A nanobody against a bacterial helix-turn-helix protein

This site posed a mixed chemical problem: nonpolar side chains lay among lysines and glutamates, beside a strand offering backbone hydrogen bonds. A binder had to cover the greasy parts without leaving polar groups stranded. The target was a bacterial helix-turn-helix domain-containing protein, and the binder a 125-residue nanobody. All structures and binding outcomes here were computed, and none was measured.

Target sequence: MKRKMDDERLTYTIEECARLLGIGRNMAYERAKTGEIPVLKIGKRFLVPKRALDKLLEEGKPVASGGP

Starting nanobody: QVQLVESGGGSVQAGGSLRLSCAASGYTSSIRAMGWFRQAPGKEREGVAALMIAWDYTYYADSVKGRFTVSLDNAKNTVYLQMNSLKPEDTALYYCAADTNKVIAVDDPGEWDYWGQGTQVTVSA

Modelled complex:
Amino acid sequence: MKRKMDDERLTYTIEECARLLGIGRNMAYERAKTGEIPVLKIGKRFLVPKRALDKLLEEGKPVASGGP
Amino acid sequence: QVQLVESGGGSVQAGGSLRLSCAASGYTSSIRAMGWFRQAPGKEREGVAALMIAWDYTYYADSVKGRFTVSLDNAKNTVYLQMNSLKPEDTALYYCAADTNKVIAVDDPGEWDYWGQGTQVTVSA
Repeated sequence: MKRKMDDERLTYTIEECARLLGIGRNMAYERAKTGEIPVLKIGKRFLVPKRALDKLLEEGKPVASGGP
Repeated sequence: QVQLVESGGGSVQAGGSLRLSCAASGYTSSIRAMGWFRQAPGKEREGVAALMIAWDYTYYADSVKGRFTVSLDNAKNTVYLQMNSLKPEDTALYYCAADTNKVIAVDDPGEWDYWGQGTQVTVSA
């Protein structure tokens, strides 16, 4: 059995990440494409690892200043 | 433009350990992830472990979690795979890979940009 349940509990979707960062869905997807948001792909799923996002937030890396 | 050179493969009995190394050279500043894939005879190449360099985040396939550890010596541009508690089913040609993409497809070899020559790991019962 894959650790699918652990990945889901330890990862966000891009949409969940958008809500946490207070940015729009389209902006979150654009930042994923630019590498400003940590995204990995497993099979067909795009996942944002919580620990990688926490590192982003702790280090003050810019996501987008424009909001929604 | 990036060259990857693996070393450390060999033969070991089940329960043993091996440490693989992969040195990257060339335009290494473009590398966003390094990782390991493996291919057993008659099977497709599969992802084993990967490290997202900017985020210090590691991914492991379920079949190797708890037994394998990937690490990076950033000063040497060298990724390692420590393989413990080896099983006969770990027998495969192990490939180092590097990727420059912003989204890292940790289990899809077709998405990775650079590949080493492979190093054989053989685990006997």

Numbering is sequential along each chain, not by an antibody scheme. Initially, the binder's CDR2 lay against the target's Pro38, Leu40 and the helix bearing Ala52, while CDR3 paired its backbone with target Val39 and Lys41. Each step mutated the best design so far, called the reference.

The first step, W55F with Y59R in CDR2, made for a worse predicted binder. Phe55 kept tryptophan's contacts with target Pro38, Ala52 and Leu56 but lost Glu36. Arg59 still met target Ile42, though a charged side chain may suit that nonpolar neighbor less than a ring. Either mutation could have been responsible.

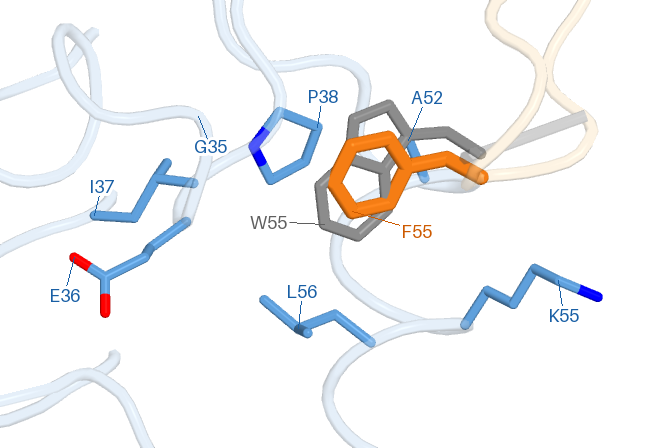
W55F near target Glu36, Pro38, Ala52 and Leu56, with the old side chain gray, the new one orange and target residues blue. Each close-up shows one of several predicted models, with close polar atoms joined by dashes; the text goes by what most predictions agree on, which may be fewer bonds.

For D56S in CDR2 with D107N in CDR3, the predicted effect on affinity was strongly detrimental. Asp56 had only grazed target Lys55, whereas Asp107 had rested on target Ile42 and hydrogen-bonded to the Gly43 backbone. The variant could not be placed reliably. Removing negative charge opposite a lysine-rich surface may have contributed.

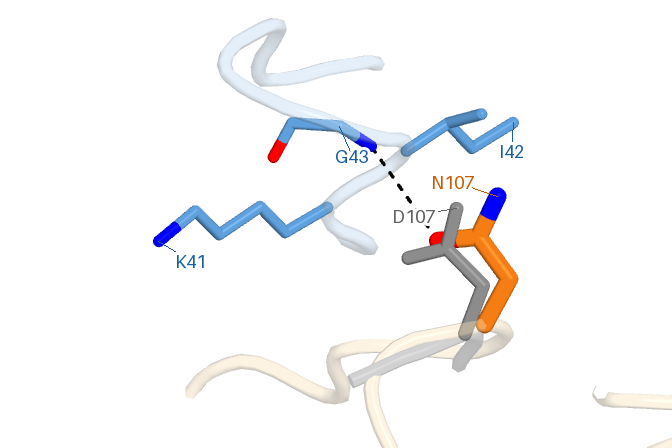
D107N beside target Lys41, Ile42 and Gly43.

The W55M, Y59T variant was predicted to bind far worse. It removed the aromatic rings that had covered target Pro38 and Ile42, and no dependable complex emerged. A flexible methionine and a short threonine plausibly offered too little surface together.

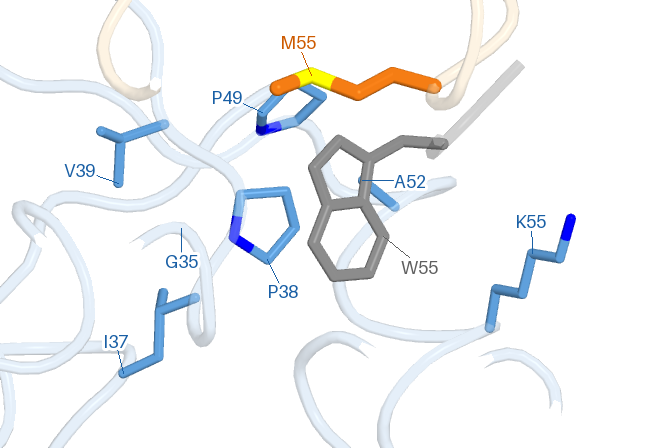
W55M near target Pro38, Pro49 and Ala52.

Pairing W55F with V103I in CDR3 gave a better predicted binder, which became the reference. Ile103 kept valine's contacts with target Val39 and Phe46 and reached Ala32, as an extra carbon might in a nonpolar recess. Phe55 touched only target Pro38 in this model, while binder Tyr57 gained target Ala52. Neither mutation was tested alone, so the credit could not be divided.

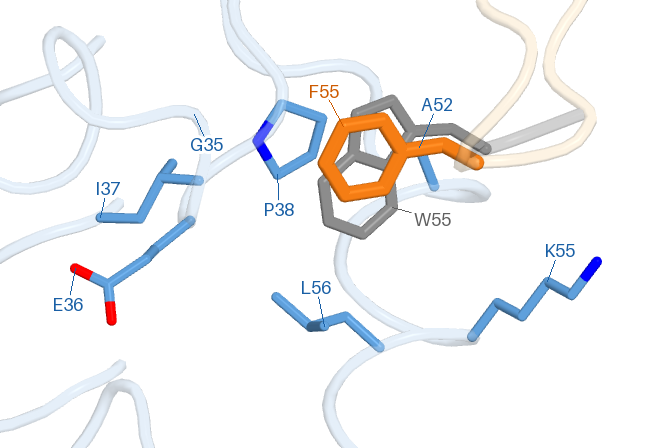
W55F near target Pro38, Ala52 and Leu56.

With I103M and I104Y, the expected effect on affinity was severely harmful. Ile103 had sat against target Ala32, Val39 and Phe46, and Ile104 had made backbone hydrogen bonds to target Val39 and Lys41. No trustworthy arrangement was found afterwards. Both isoleucines are β-branched, which favors an extended backbone, and replacing them may have disturbed the pairing.

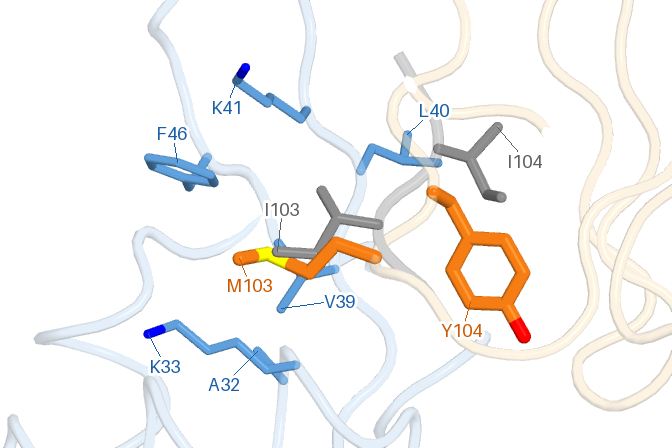
I103M and I104Y near target Ala32, Val39, Lys41 and Phe46.

The variant carrying I103T and A105G bound far worse in the prediction. Polar Thr103 made no lasting contact, and Gly105 only brushed target Lys41, on which alanine had rested. The nanobody shifted: Phe55 picked up target Val39, Leu40 and Pro49, while Met52, Tyr57 and Lys102 each lost contacts. Less nonpolar surface and a looser backbone probably unsettled CDR3.

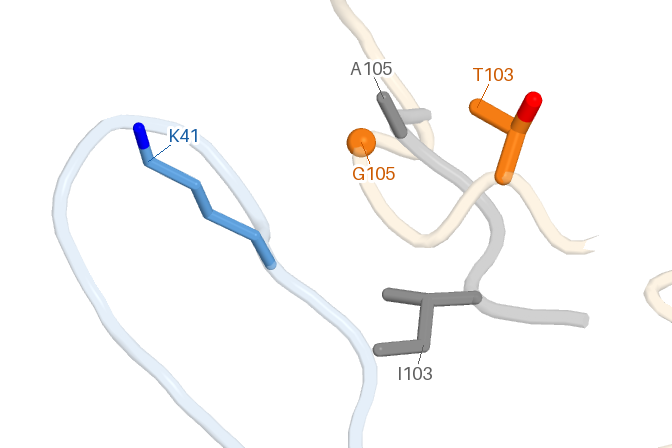
I103T and A105G near target Lys41, with the old binder laid onto the new pose.

F55L alone made for a much worse modelled binder. Leucine added target Pro49 and Ala52 to Pro38, and binder Asp56 formed a salt bridge with target Arg51. But the binder moved, Met52 left target Pro38 and Leu40, and Tyr57 left target Ala52. A flat ring against the proline seemed to seat CDR2 in a way that leucine could not.

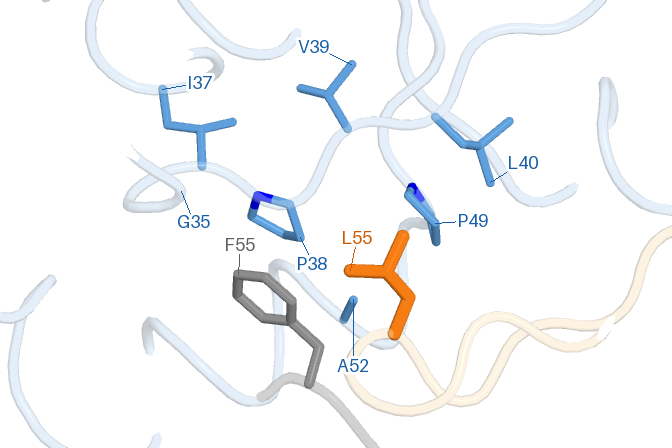
F55L near target Pro38, Pro49 and Ala52.

The computed effect of D99T in CDR3 was beneficial, and it joined the reference. Neither aspartate nor threonine touched the target consistently, so the contacts did not explain the gain. An influence on the loop's shape was possible.

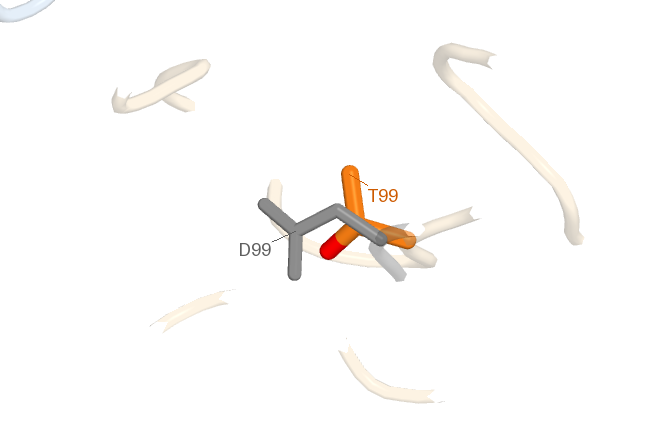
D99T, with no target residue close enough to draw.

The F55M variant was expected to bind worse. In the updated reference, Phe55 touched target Pro38, Ala52 and Leu56; methionine missed Leu56. Binder Met52 again lost target Pro38 and Leu40, and Tyr57 lost target Ala52, suggesting that the ring supported its neighbors too.

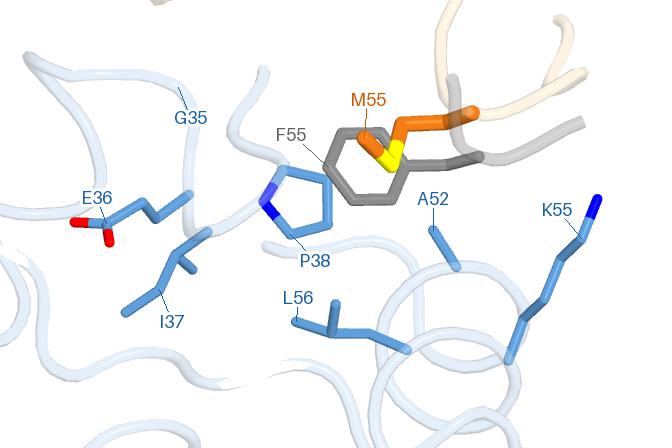
F55M near target Pro38, Ala52 and Leu56.

Y57F in CDR2 with K102Y in CDR3 yielded a weaker predicted binder. Phe57 added target Leu40 and Arg51 to Pro49 and Ala52, while Tyr102 matched lysine's contacts with target Lys33, Thr34 and Gly35. The contacts did not account for the decline, although the lost hydroxyl at 57 or the ring at 102 might have mattered.

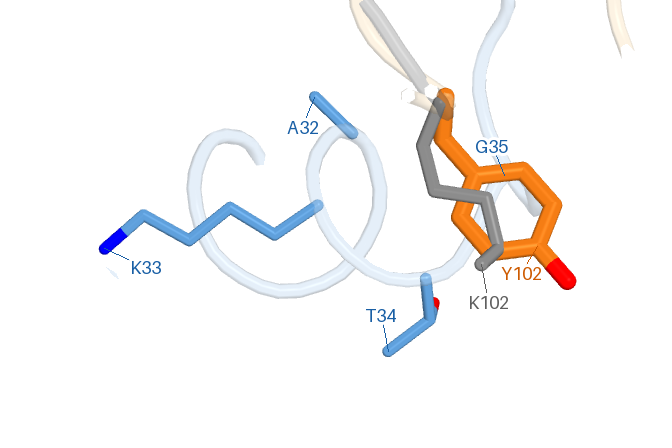
K102Y beside target Lys33, Thr34 and Gly35.

For Y57L with Y59W, the modelled effect on affinity was heavily detrimental. Leu57 kept target Pro49 and Ala52 and added Arg51, and Trp59 met target Leu40 as tyrosine had. Binder Phe55, however, lost target Ala52. Reshaping both side chains may have spoiled the fit of CDR2, though so small a contact change hardly explained the drop.

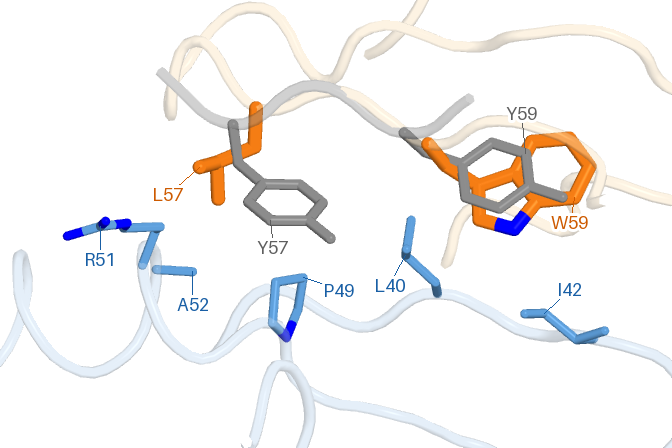
Y57L and Y59W near target Leu40, Ile42, Pro49, Arg51 and Ala52.

The R32H variant, in CDR1, was predicted to bind about the same and was not kept. Arginine had skimmed target Thr34 and Gly35, and the shorter histidine had no stable contact. Small gains elsewhere, including a hydrogen bond from binder Lys102 to the target's Thr34 backbone, may have offset a small loss.

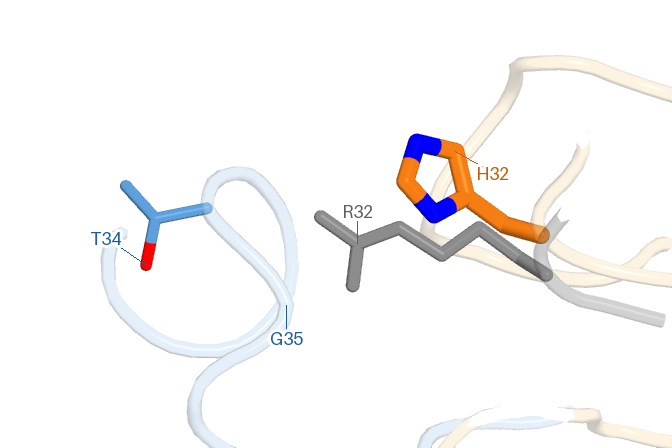
R32H near target Thr34 and Gly35.

I104T by itself produced a far worse predicted binder. The backbone hydrogen bond to target Lys41 survived, but that to Val39 disappeared. Threonine is also β-branched, so branching alone was insufficient; isoleucine's nonpolar bulk probably helped hold the backbone in place.

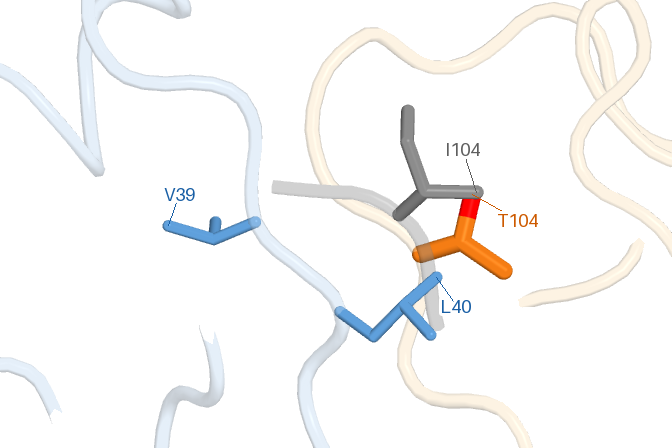
I104T beside target Val39 and Leu40.

With M52R in CDR2 and D107E in CDR3, predicted affinity suffered greatly, and the complex could not be modelled with confidence. Arginine put a charge where methionine had covered target Pro38 and Leu40. Glutamate kept aspartate's charge but may have been too long for the hydrogen bond to target Gly43. Either could have been to blame.

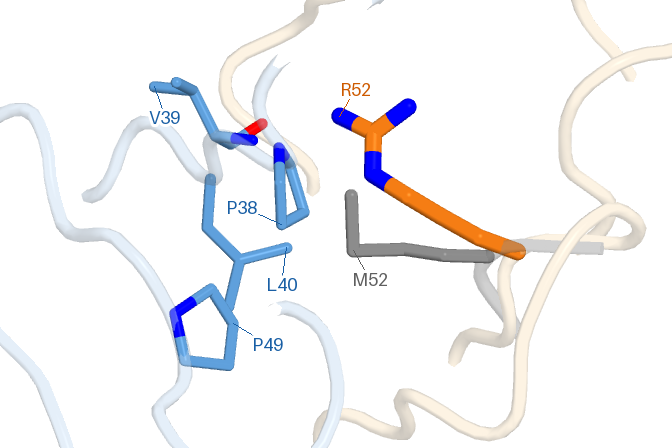
M52R near target Pro38 and Leu40, with the variant laid onto the earlier design's pose.

The variant combining A54R in CDR2 with K102A was predicted to bind better and became the reference. Ala54 had made no regular contact, but arginine reached the target's Gly35 backbone with a hydrogen bond, despite lying near the like charge of target Lys61. Ala102 kept target Lys33 and Thr34, lost Gly35, and removed a positive charge beside Lys33. Binder Arg32 also gained a hydrogen bond to the target's Thr34 backbone. The new bonds, the charge relief or both could have helped.

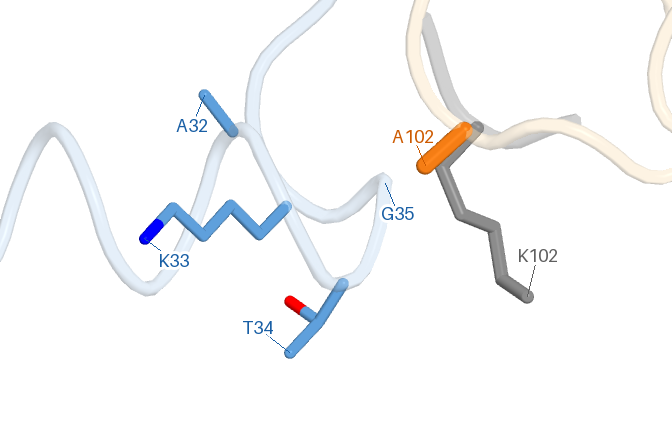
K102A beside target Lys33, Thr34 and Gly35.

F55L on this new background made for a far worse computed binder. Leucine held target Pro38 and Ala52 but not Leu56. Binder Arg32 and Arg54 lost their hydrogen bonds, and Tyr57 traded target Arg51 for Leu40. Once more, removing the ring appeared to disturb the surrounding residues.

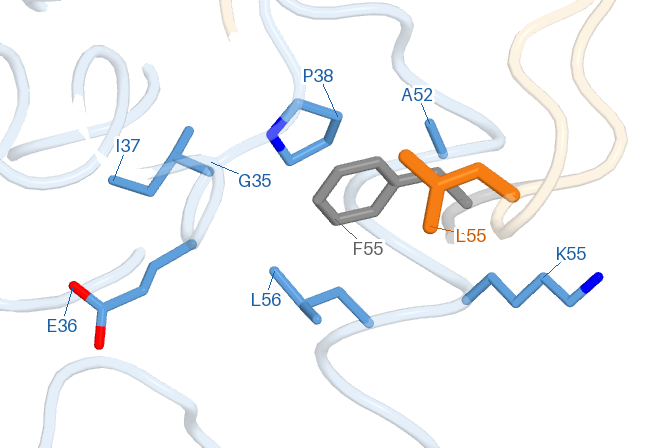
F55L near target Pro38, Ala52 and Leu56.

The expected effect of Y57I with D107N was detrimental. Ile57 preserved tyrosine's contacts with target Pro49, Arg51 and Ala52, but Asn107 let go of target Ile42 and Gly43, and binder Arg54 lost its hydrogen bond. A new salt bridge from binder Asp108 to target Lys41, and new contacts from Ile104 and Val106 to target Leu40, apparently did not compensate.

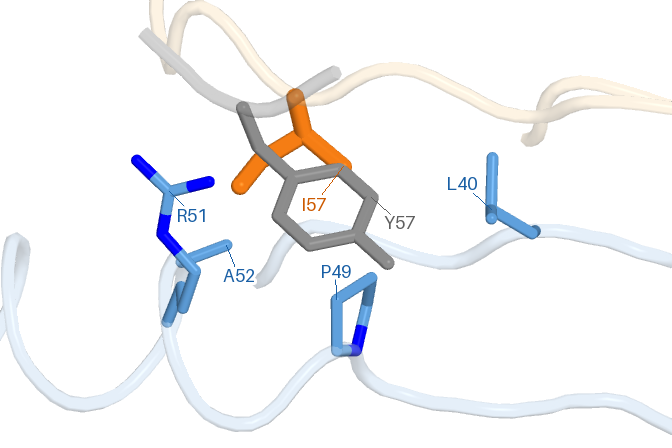
Y57I near target Pro49, Arg51 and Ala52.

The best design overall carried A54R, W55F, D99T, K102A and V103I. Its interface was modelled confidently, and it was predicted to bind far better than the start.

Final nanobody: QVQLVESGGGSVQAGGSLRLSCAASGYTSSIRAMGWFRQAPGKEREGVAALMIRFDYTYYADSVKGRFTVSLDNAKNTVYLQMNSLKPEDTALYYCAATTNAIIAVDDPGEWDYWGQGTQVTVSA

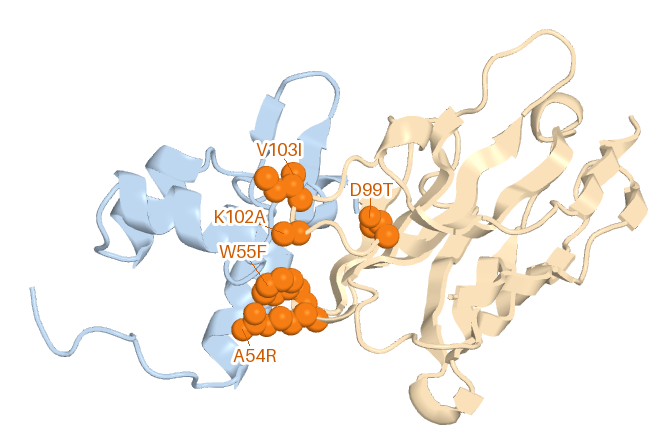
The final complex, with the target pale blue, the binder pale orange and side chains that differ from the start as orange spheres.

For this target, the predictions favored a CDR3 paired with the backbone of Val39 and Lys41 through binder Ile104 and Val106. Around that pairing they favored a branched nonpolar residue at 103 against target Val39 and Phe46, alanine at 105, and aspartate at 107 for target Gly43. In CDR2, they favored an aromatic ring at 55 over target Pro38, nonpolar Met52 beside it, and tyrosines at 57 and 59. At the rim, Arg54 with Ala102 was preferred, as was Thr99 away from the contact surface.

The clearest things to avoid were leucine or methionine at 55 and threonine at 104. Polar or charged replacements at 52 and 103, and any replacement at 57, 59 or 107, also fared poorly in the predictions, but only in pairs, so those warnings are less certain.